# Fitting a nanobody to a zinc metallopeptidase

The starting design is a 119-residue nanobody, modelled against a neutral zinc metallopeptidase from Rhodomicrobium, possibly a single domain of it.

Target: MHMPSGEPRTHEDFEVAARAIWRDLPEQFRAVLGDVTVEVADFADAETLQDLSIRDPYELLGLYHGVGLPSKSVSDPMCLPDRIFLYRIPILNYARENREPVRGVIHHVLIHEIGHHFGFSDADMDEIESGG

Starting nanobody: QVQLQESGGGLVQAGGSLRLSCAASGSISSFYSMGWYRQAPGKLRELVAAIYSDGGTDYADSVKGRFTISRDNAKNTVYLQMNSLKAEDTAVYYCNALSFSPGFAYLYWGQGTQVTVSS

Co-folded model of the target and the binder:
């Protein structure tokens, strides 16, 4: 399979792709997300896999790690932001096995992590992924 | 949006009891698991108890026979009944919830509630 030049491969490529996808989200979504951070790693670390009871690190493409507060209070400066993790090697492997563009898999992971966290329907997420 | 709020912590004498509650902002029956973790000053966070969607439970060896995890789906609340408390149970107790979809995990934590066991 010939991959186009510029497909994400490295940590930096994934960070650039994630930022581009984030920038292109509808403003309504960005406003709701607030200070959520996106982080890239090759795999989930051992503690994370243990906490999730996942034996095969290739099974986990992404993780939404949230502090389940009733609301983020401006009077609580110790409140940690929610974190979205993208796992580079599992995503690259998934894209290869399924003959999908890597950028498309990153987009799918980010949209589904956001959507499920905020209770959006599958139809809403499909609309966002298709450009709307 | 999933939100978890712990309550029920406080100061208690050794040998006493406390009941912690973790109220969720949605149906708790949809999670793969909910659990309680604790962290004492200068120590790593550790699992205390977990309850799974099928009703199964797990406990740390240090609390077996003294602590009981349970849930009330109608109230969207998970409980930790802590009996025969010891000084070494002093910690911040955190509730968590875990759900999955294919390829994705969703891990949520509460803010924590302090439990202090005095001798």

Numbering runs sequentially along each chain, not by an antibody scheme. The nanobody's CDR3 lies along a target strand, with A105, L107 and framework W109 forming backbone hydrogen bonds to the target stretch from G62 to G68. Its side chains reach the neighbouring helices, while framework R45 forms a salt bridge with target D51.

All structures and effects on binding here come from prediction, with no laboratory measurement behind them. Mutations are always in the nanobody, and each mutant is compared with the parent, the best design so far.

## 1. S101Y and F104Q

Problem: What happens when CDR3 takes both S101Y and F104Q?

Solution: The mutant ranks far worse and is dropped. S101 has no steady contact in the parent, but F104 rests on target V109. Polar glutamine may suit that greasy spot poorly, though the mutant cannot be placed reliably enough to tell.

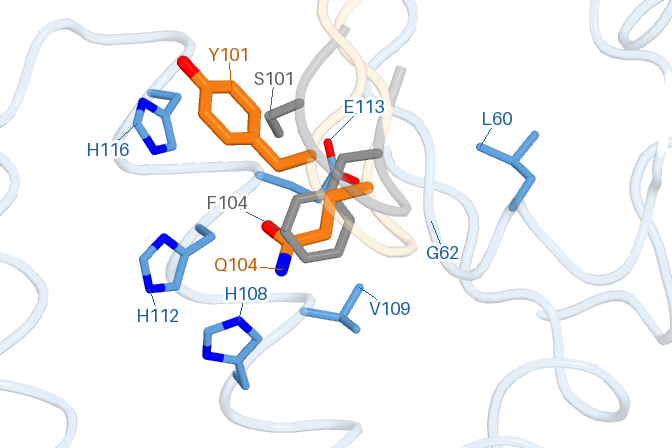
F104Q and S101Y near target V109 and E113, with old side chains gray, new ones orange and target residues blue. These views use one predicted model apiece and draw its polar contacts as dashes; a bond that most other predictions lack is treated as absent in the text.

## 2. G103F and F104M

Problem: How does CDR3 fare with G103F and F104M?

Solution: Predicted affinity rises, making this the parent. F103 keeps glycine's backbone bonds and adds packing against target L61, Y94, H108 and E113. Flexible M104 reaches beyond target V109 to G62, L63, Y64, E113 and I114. Nanobody S101 and Y106 also gain hydrogen bonds to target E113. Fuller packing probably helps, but the two mutations share the credit.

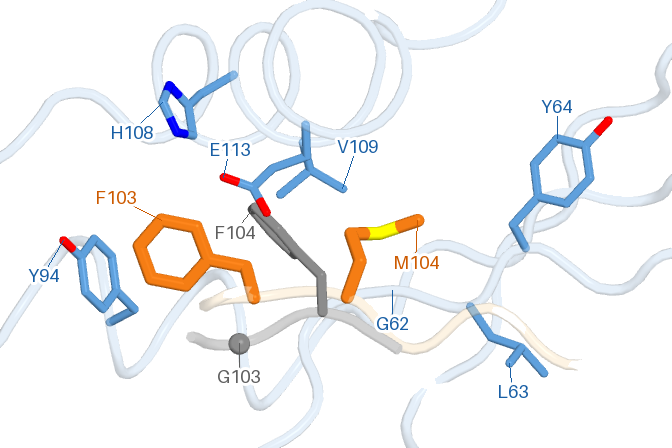
F104M and G103F among target L63, Y64, Y94, H108, V109 and E113.

## 3. F103I and Y108R

Problem: What comes of pairing F103I with Y108R in CDR3?

Solution: The mutant scores below the parent, which stays. The pose shifts, and I103 lacks phenylalanine's contacts with target G62, Y94 and H108. R108 gains a salt bridge to target D82 but gives up tyrosine's hold on Y64 and H117. The new charge pair seemingly fails to repay these losses.

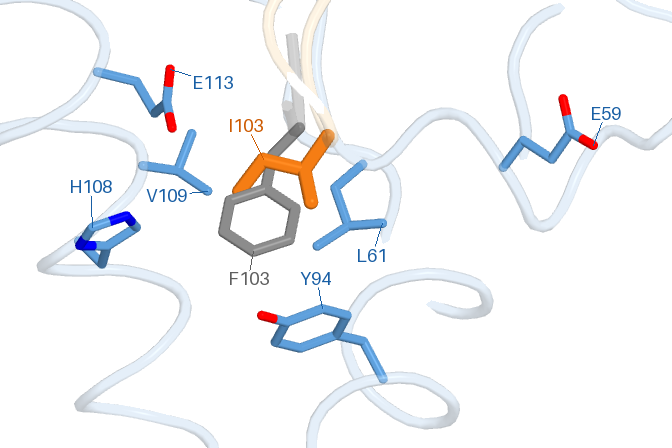
F103I beside target L61, Y94, H108 and E113.

## 4. S99T

Problem: Does the extra methyl group of S99T in CDR3 matter?

Solution: The ranking is essentially unchanged, and the parent stays. Serine and threonine both only graze target H117, so the methyl appears to have little to do.

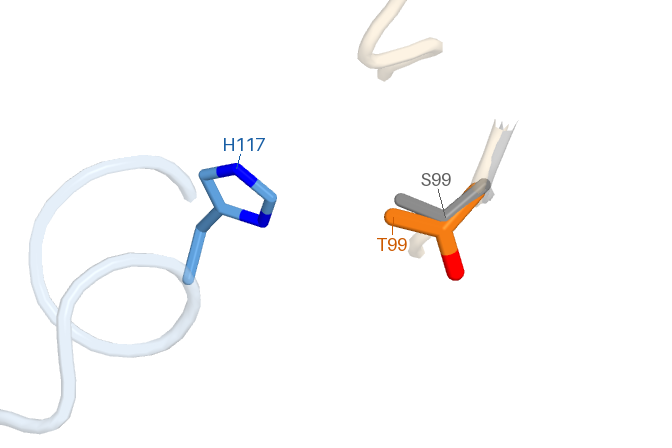
S99T beside target H117.

## 5. M104F, Y106L, L107F and Y108E

Problem: How does CDR3 respond to M104F, Y106L, L107F and Y108E together?

Solution: Predicted affinity falls sharply, and the parent remains. The mutations remove the extensively packed methionine, the leucine against target L52 and H65, and both rings against target Y64 and H117. No trustworthy pose emerges to show which loss matters most.

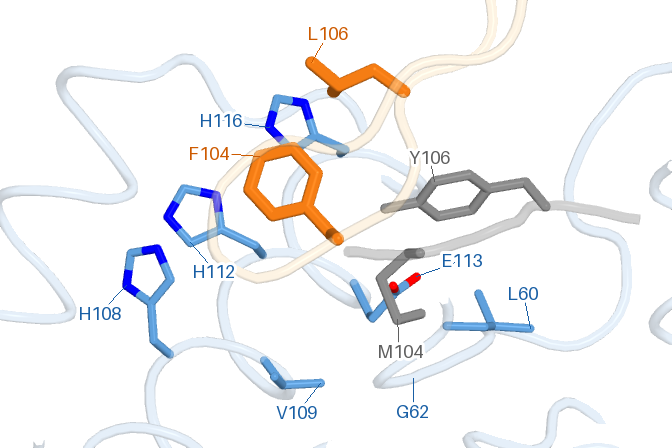
M104F and Y106L, with target G62, V109 and E113.

## 6. D58E, L98K, F103I and Y106F

Problem: What if D58E in CDR2 joins L98K, F103I and Y106F in CDR3?

Solution: The mutant ranks better, and all four mutations carry forward. K98 trades packing on target L52 for a hydrogen bond to the D51 backbone. F106 loses the hydroxyl's bond to the target E113 backbone but adds hydrophobic contact with I114. I103 loses target G62 and H108, as in mutant 3, but now keeps Y94. Position 58 makes no steady contact either way. No single mutation can claim the gain.

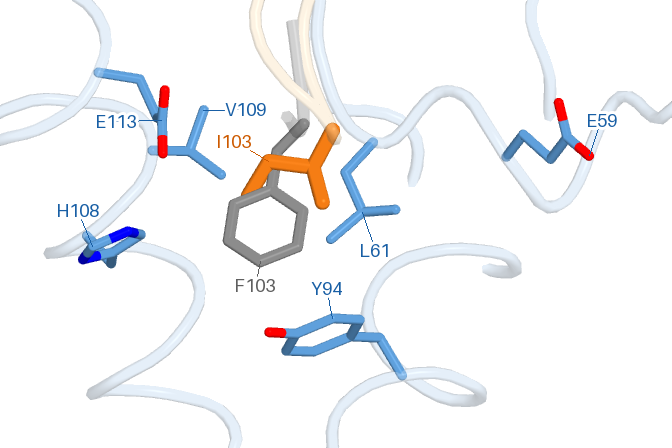
F103I with target L61, Y94, H108 and E113.

## 7. A105F

Problem: What does a ring in mid-CDR3, A105F, do?

Solution: It is predicted to diminish binding greatly and is discarded. F105 keeps the backbone bonds to target G62 and Y64 and extends its packing from L52 to I54 and L60, while nanobody F100 loses target L52. Crowding is a plausible cause: more contact need not mean a better fit.

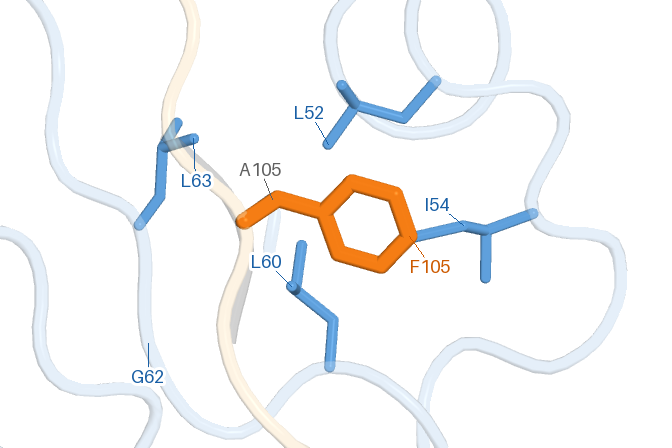
A105F beside target L52, I54 and L60.

## 8. S29E and L107K

Problem: What is the effect of two new charges, S29E in CDR1 and L107K in CDR3?

Solution: The modelled interaction gets much weaker, so the parent stays. Position 29 makes no steady contact before or after. K107 abandons leucine's packing on target L52 and H65 for a salt bridge with D51. Nanobody K98 also pairs with target D51, while R45 loses its bridges to target E47 and D51. Hydrophobic packing seems to be spent merely on reshuffling charge pairs.

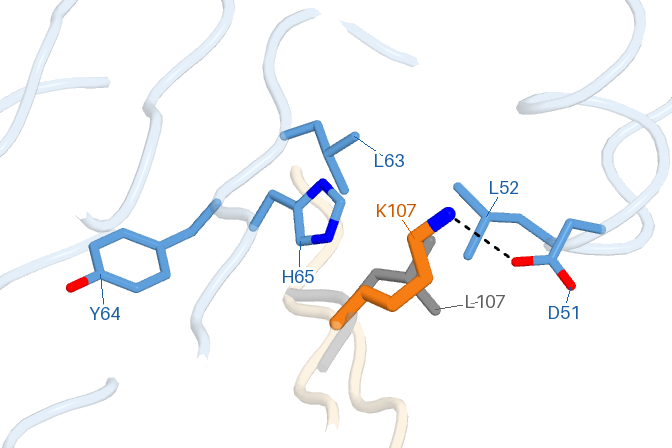
L107K near target D51, L52 and H65.

## 9. S27W and I103L

Problem: Where do S27W in CDR1 and I103L in CDR3 leave the design?

Solution: The mutant scores about level with the parent, which is kept. L103 covers target L61, Y94 and E113 as isoleucine does, adding a backbone hydrogen bond to E113. W27 bonds to the target F118 backbone, but nanobody I28 loses target H117. These small changes may cancel.

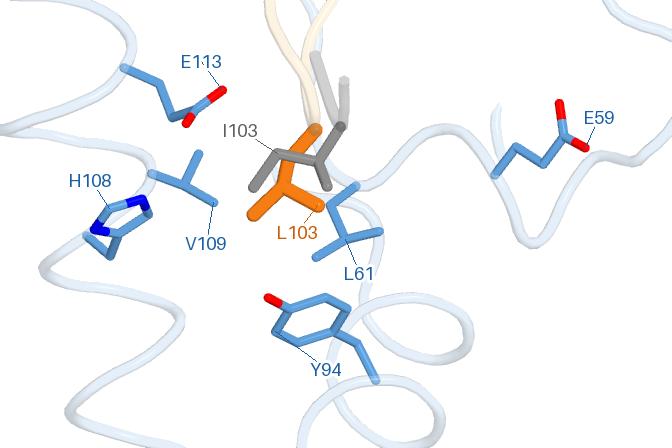
I103L among target L61, Y94 and E113.

## 10. I28L, I103L, L107F and Y108L

Problem: How does I28L in CDR1 combine with I103L, L107F and Y108L in CDR3?

Solution: The mutant ranks far worse and is set aside. L28 still touches target H117, while L103 gains a backbone bond to target G62 and loses E113. Bulkier F107 adds target T48 and L63, and nanobody R45 loses target E47. L108 keeps target Y64 but loses G66 and the hydrogen bond to H117. Since mutant 9 tolerates L103, suspicion falls mainly on 107 and 108.

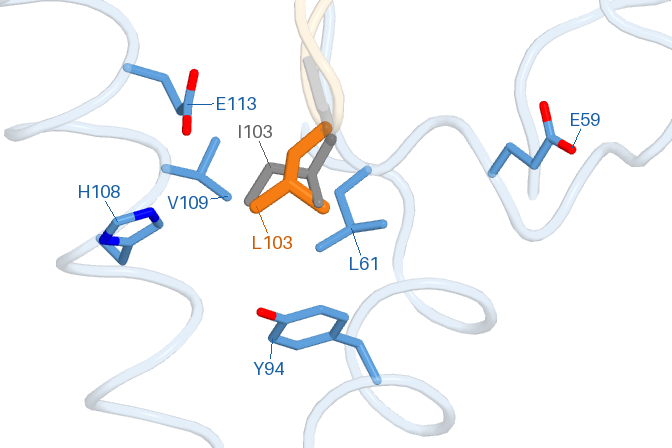
I103L near target L61, Y94 and E113.

## 11. S99Y, A105K, F106Y and L107N

Problem: What follows from S99Y, A105K, F106Y and L107N, all in CDR3?

Solution: Predicted affinity drops steeply, leaving the parent in place. Y99 now packs against target H117, and Y106 exchanges target I114 for the E113 backbone bond. K105 pushes a long, charged side chain among target L52, I54 and L60. N107 bonds to target D51 but leaves H65, and nanobody R45 loses its bridge to target D51. Polar groups in hydrophobic places are likely, though unisolated, causes.

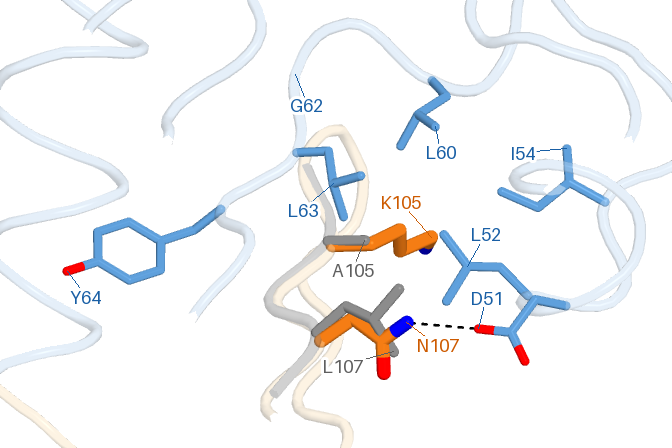
A105K and L107N, with target D51, L52, I54 and L60.

## 12. Y32D

Problem: Does Y32D, over in CDR1, make a difference?

Solution: It is predicted to boost binding, and the mutant becomes the parent. Neither residue contacts the target steadily, and nanobody Q1 and I28 lose packing on target L33 and H117, respectively. The contacts do not explain the gain.

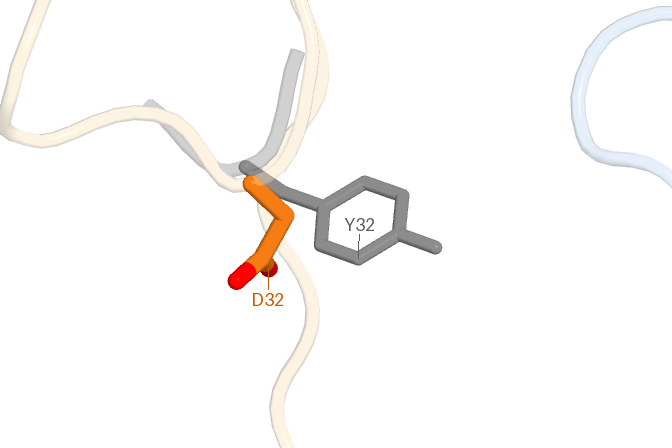
Y32D, with no target residue near enough to draw.

## 13. F106T

Problem: How does a small polar side chain, F106T, fare in CDR3?

Solution: The mutant scores far below the parent and is dropped. Phenylalanine spans target Y64, I114 and H117, whereas threonine reaches only Y64. Nanobody S101 and I103 also lose target E113. This lone mutation suggests that a ring is needed to bridge the target's strand and helix.

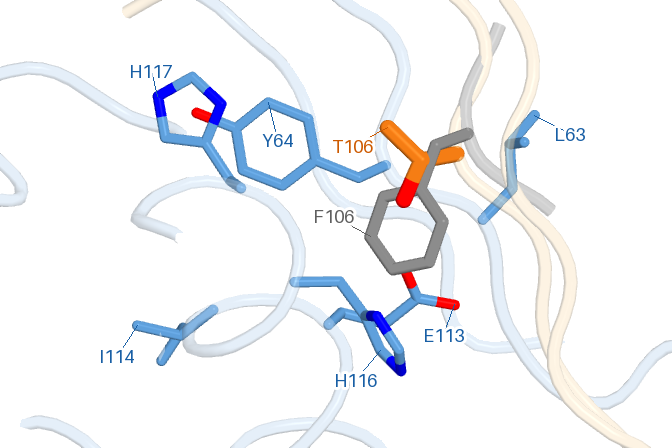
F106T beside target Y64, I114 and H117.

## 14. A105L

Problem: What about an aliphatic side chain in CDR3, with A105L?

Solution: The modelled interaction weakens greatly, so alanine stays. L105 retains the backbone bonds and target L52 and adds L63, while nanobody R45 loses target E47. As with phenylalanine, the likely trouble is bulk.

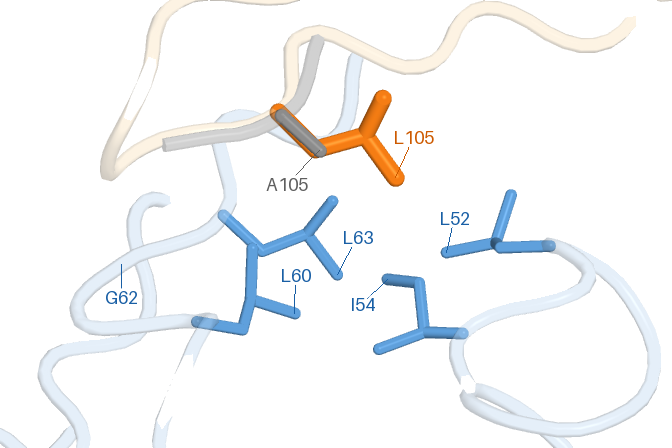
A105L near target L52 and L63.

## 15. S101G, I103P, A105V and Y108D

Problem: What results from S101G, I103P, A105V and Y108D in CDR3?

Solution: The mutant ranks far worse and is not kept. Its placement is uncertain, so only chemistry can guide us. Glycine lacks the hydroxyl that bonds to target E113, proline cannot donate a backbone hydrogen bond, valine enlarges 105, and aspartate removes the ring against target Y64 and H117.

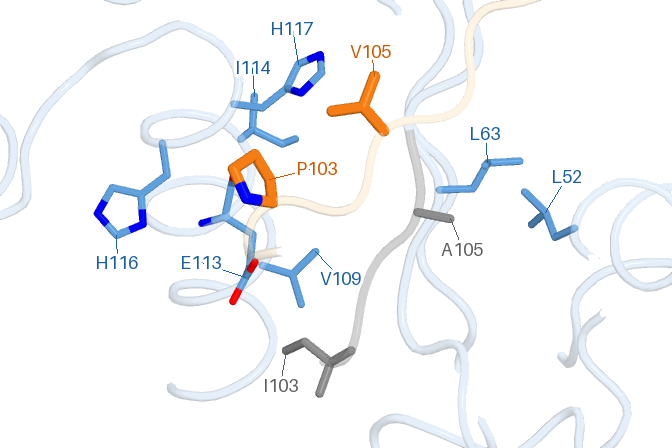
I103P and A105V laid onto the parent's pose, with target L52, L63 and E113.

## 16. F106T and Y108N

Problem: What happens when F106T is paired with Y108N in CDR3?

Solution: Predicted affinity falls a long way, and the parent stands. T106 touches target Y64 and H117 but misses I114. N108 only brushes target Y64, G66 and H117, where tyrosine packs and hydrogen-bonds. F106T is costly alone, so asparagine's share is unclear.

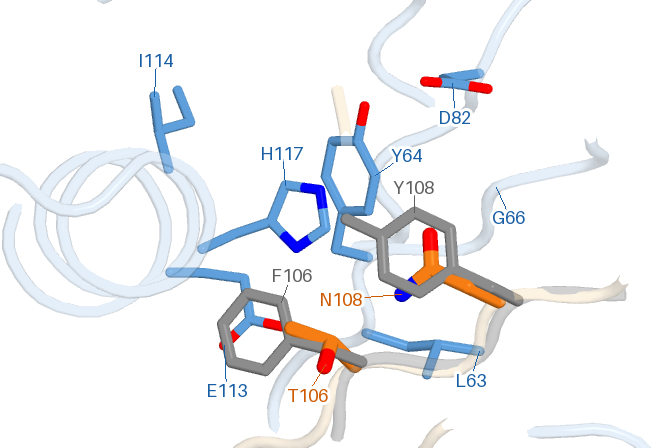
F106T and Y108N near target Y64, G66, I114 and H117.

## What this target wants

The best design is mutant 12, which ranks far above the start and has a confidently predicted interface. It carries Y32D, D58E, L98K, G103I, F104M and Y106F.

Final nanobody: QVQLQESGGGLVQAGGSLRLSCAASGSISSFDSMGWYRQAPGKLRELVAAIYSDGGTEYADSVKGRFTISRDNAKNTVYLQMNSLKAEDTAVYYCNAKSFSPIMAFLYWGQGTQVTVSS

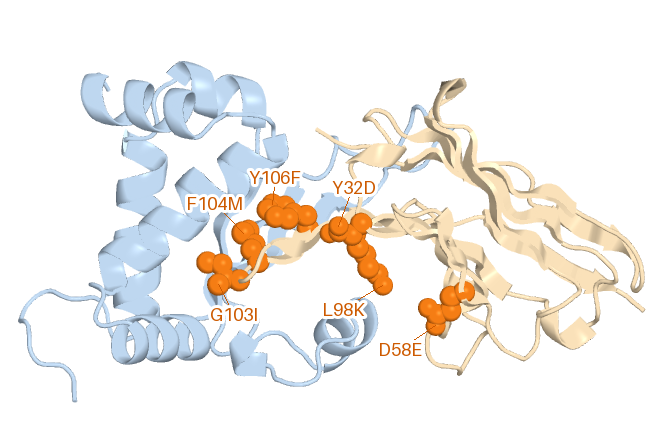
The final complex, with the target pale blue, the nanobody pale orange and side chains that differ from the start as orange spheres.

The predictions favor a CDR3 that pairs its backbone with the target's L61 to G68 stretch and carries well-sized side chains. Single mutations give the clearest guidance: alanine at 105, a ring at 106 against target Y64 and H117, and, for unexplained reasons, aspartate over tyrosine at 32.

Combined mutations point to a hydrophobic residue at 103 against target L61 and Y94, methionine at 104 against target V109 and I114, leucine at 107 against target L52 and H65, and tyrosine at 108 against target Y64 and H117. Around this core, nanobody R45 and K98 engage target D51, and S101 bonds to target E113.

The predictions disfavor enlarging 105, shrinking the rings at 106 and 108, and trading hydrophobic packing for new salt bridges.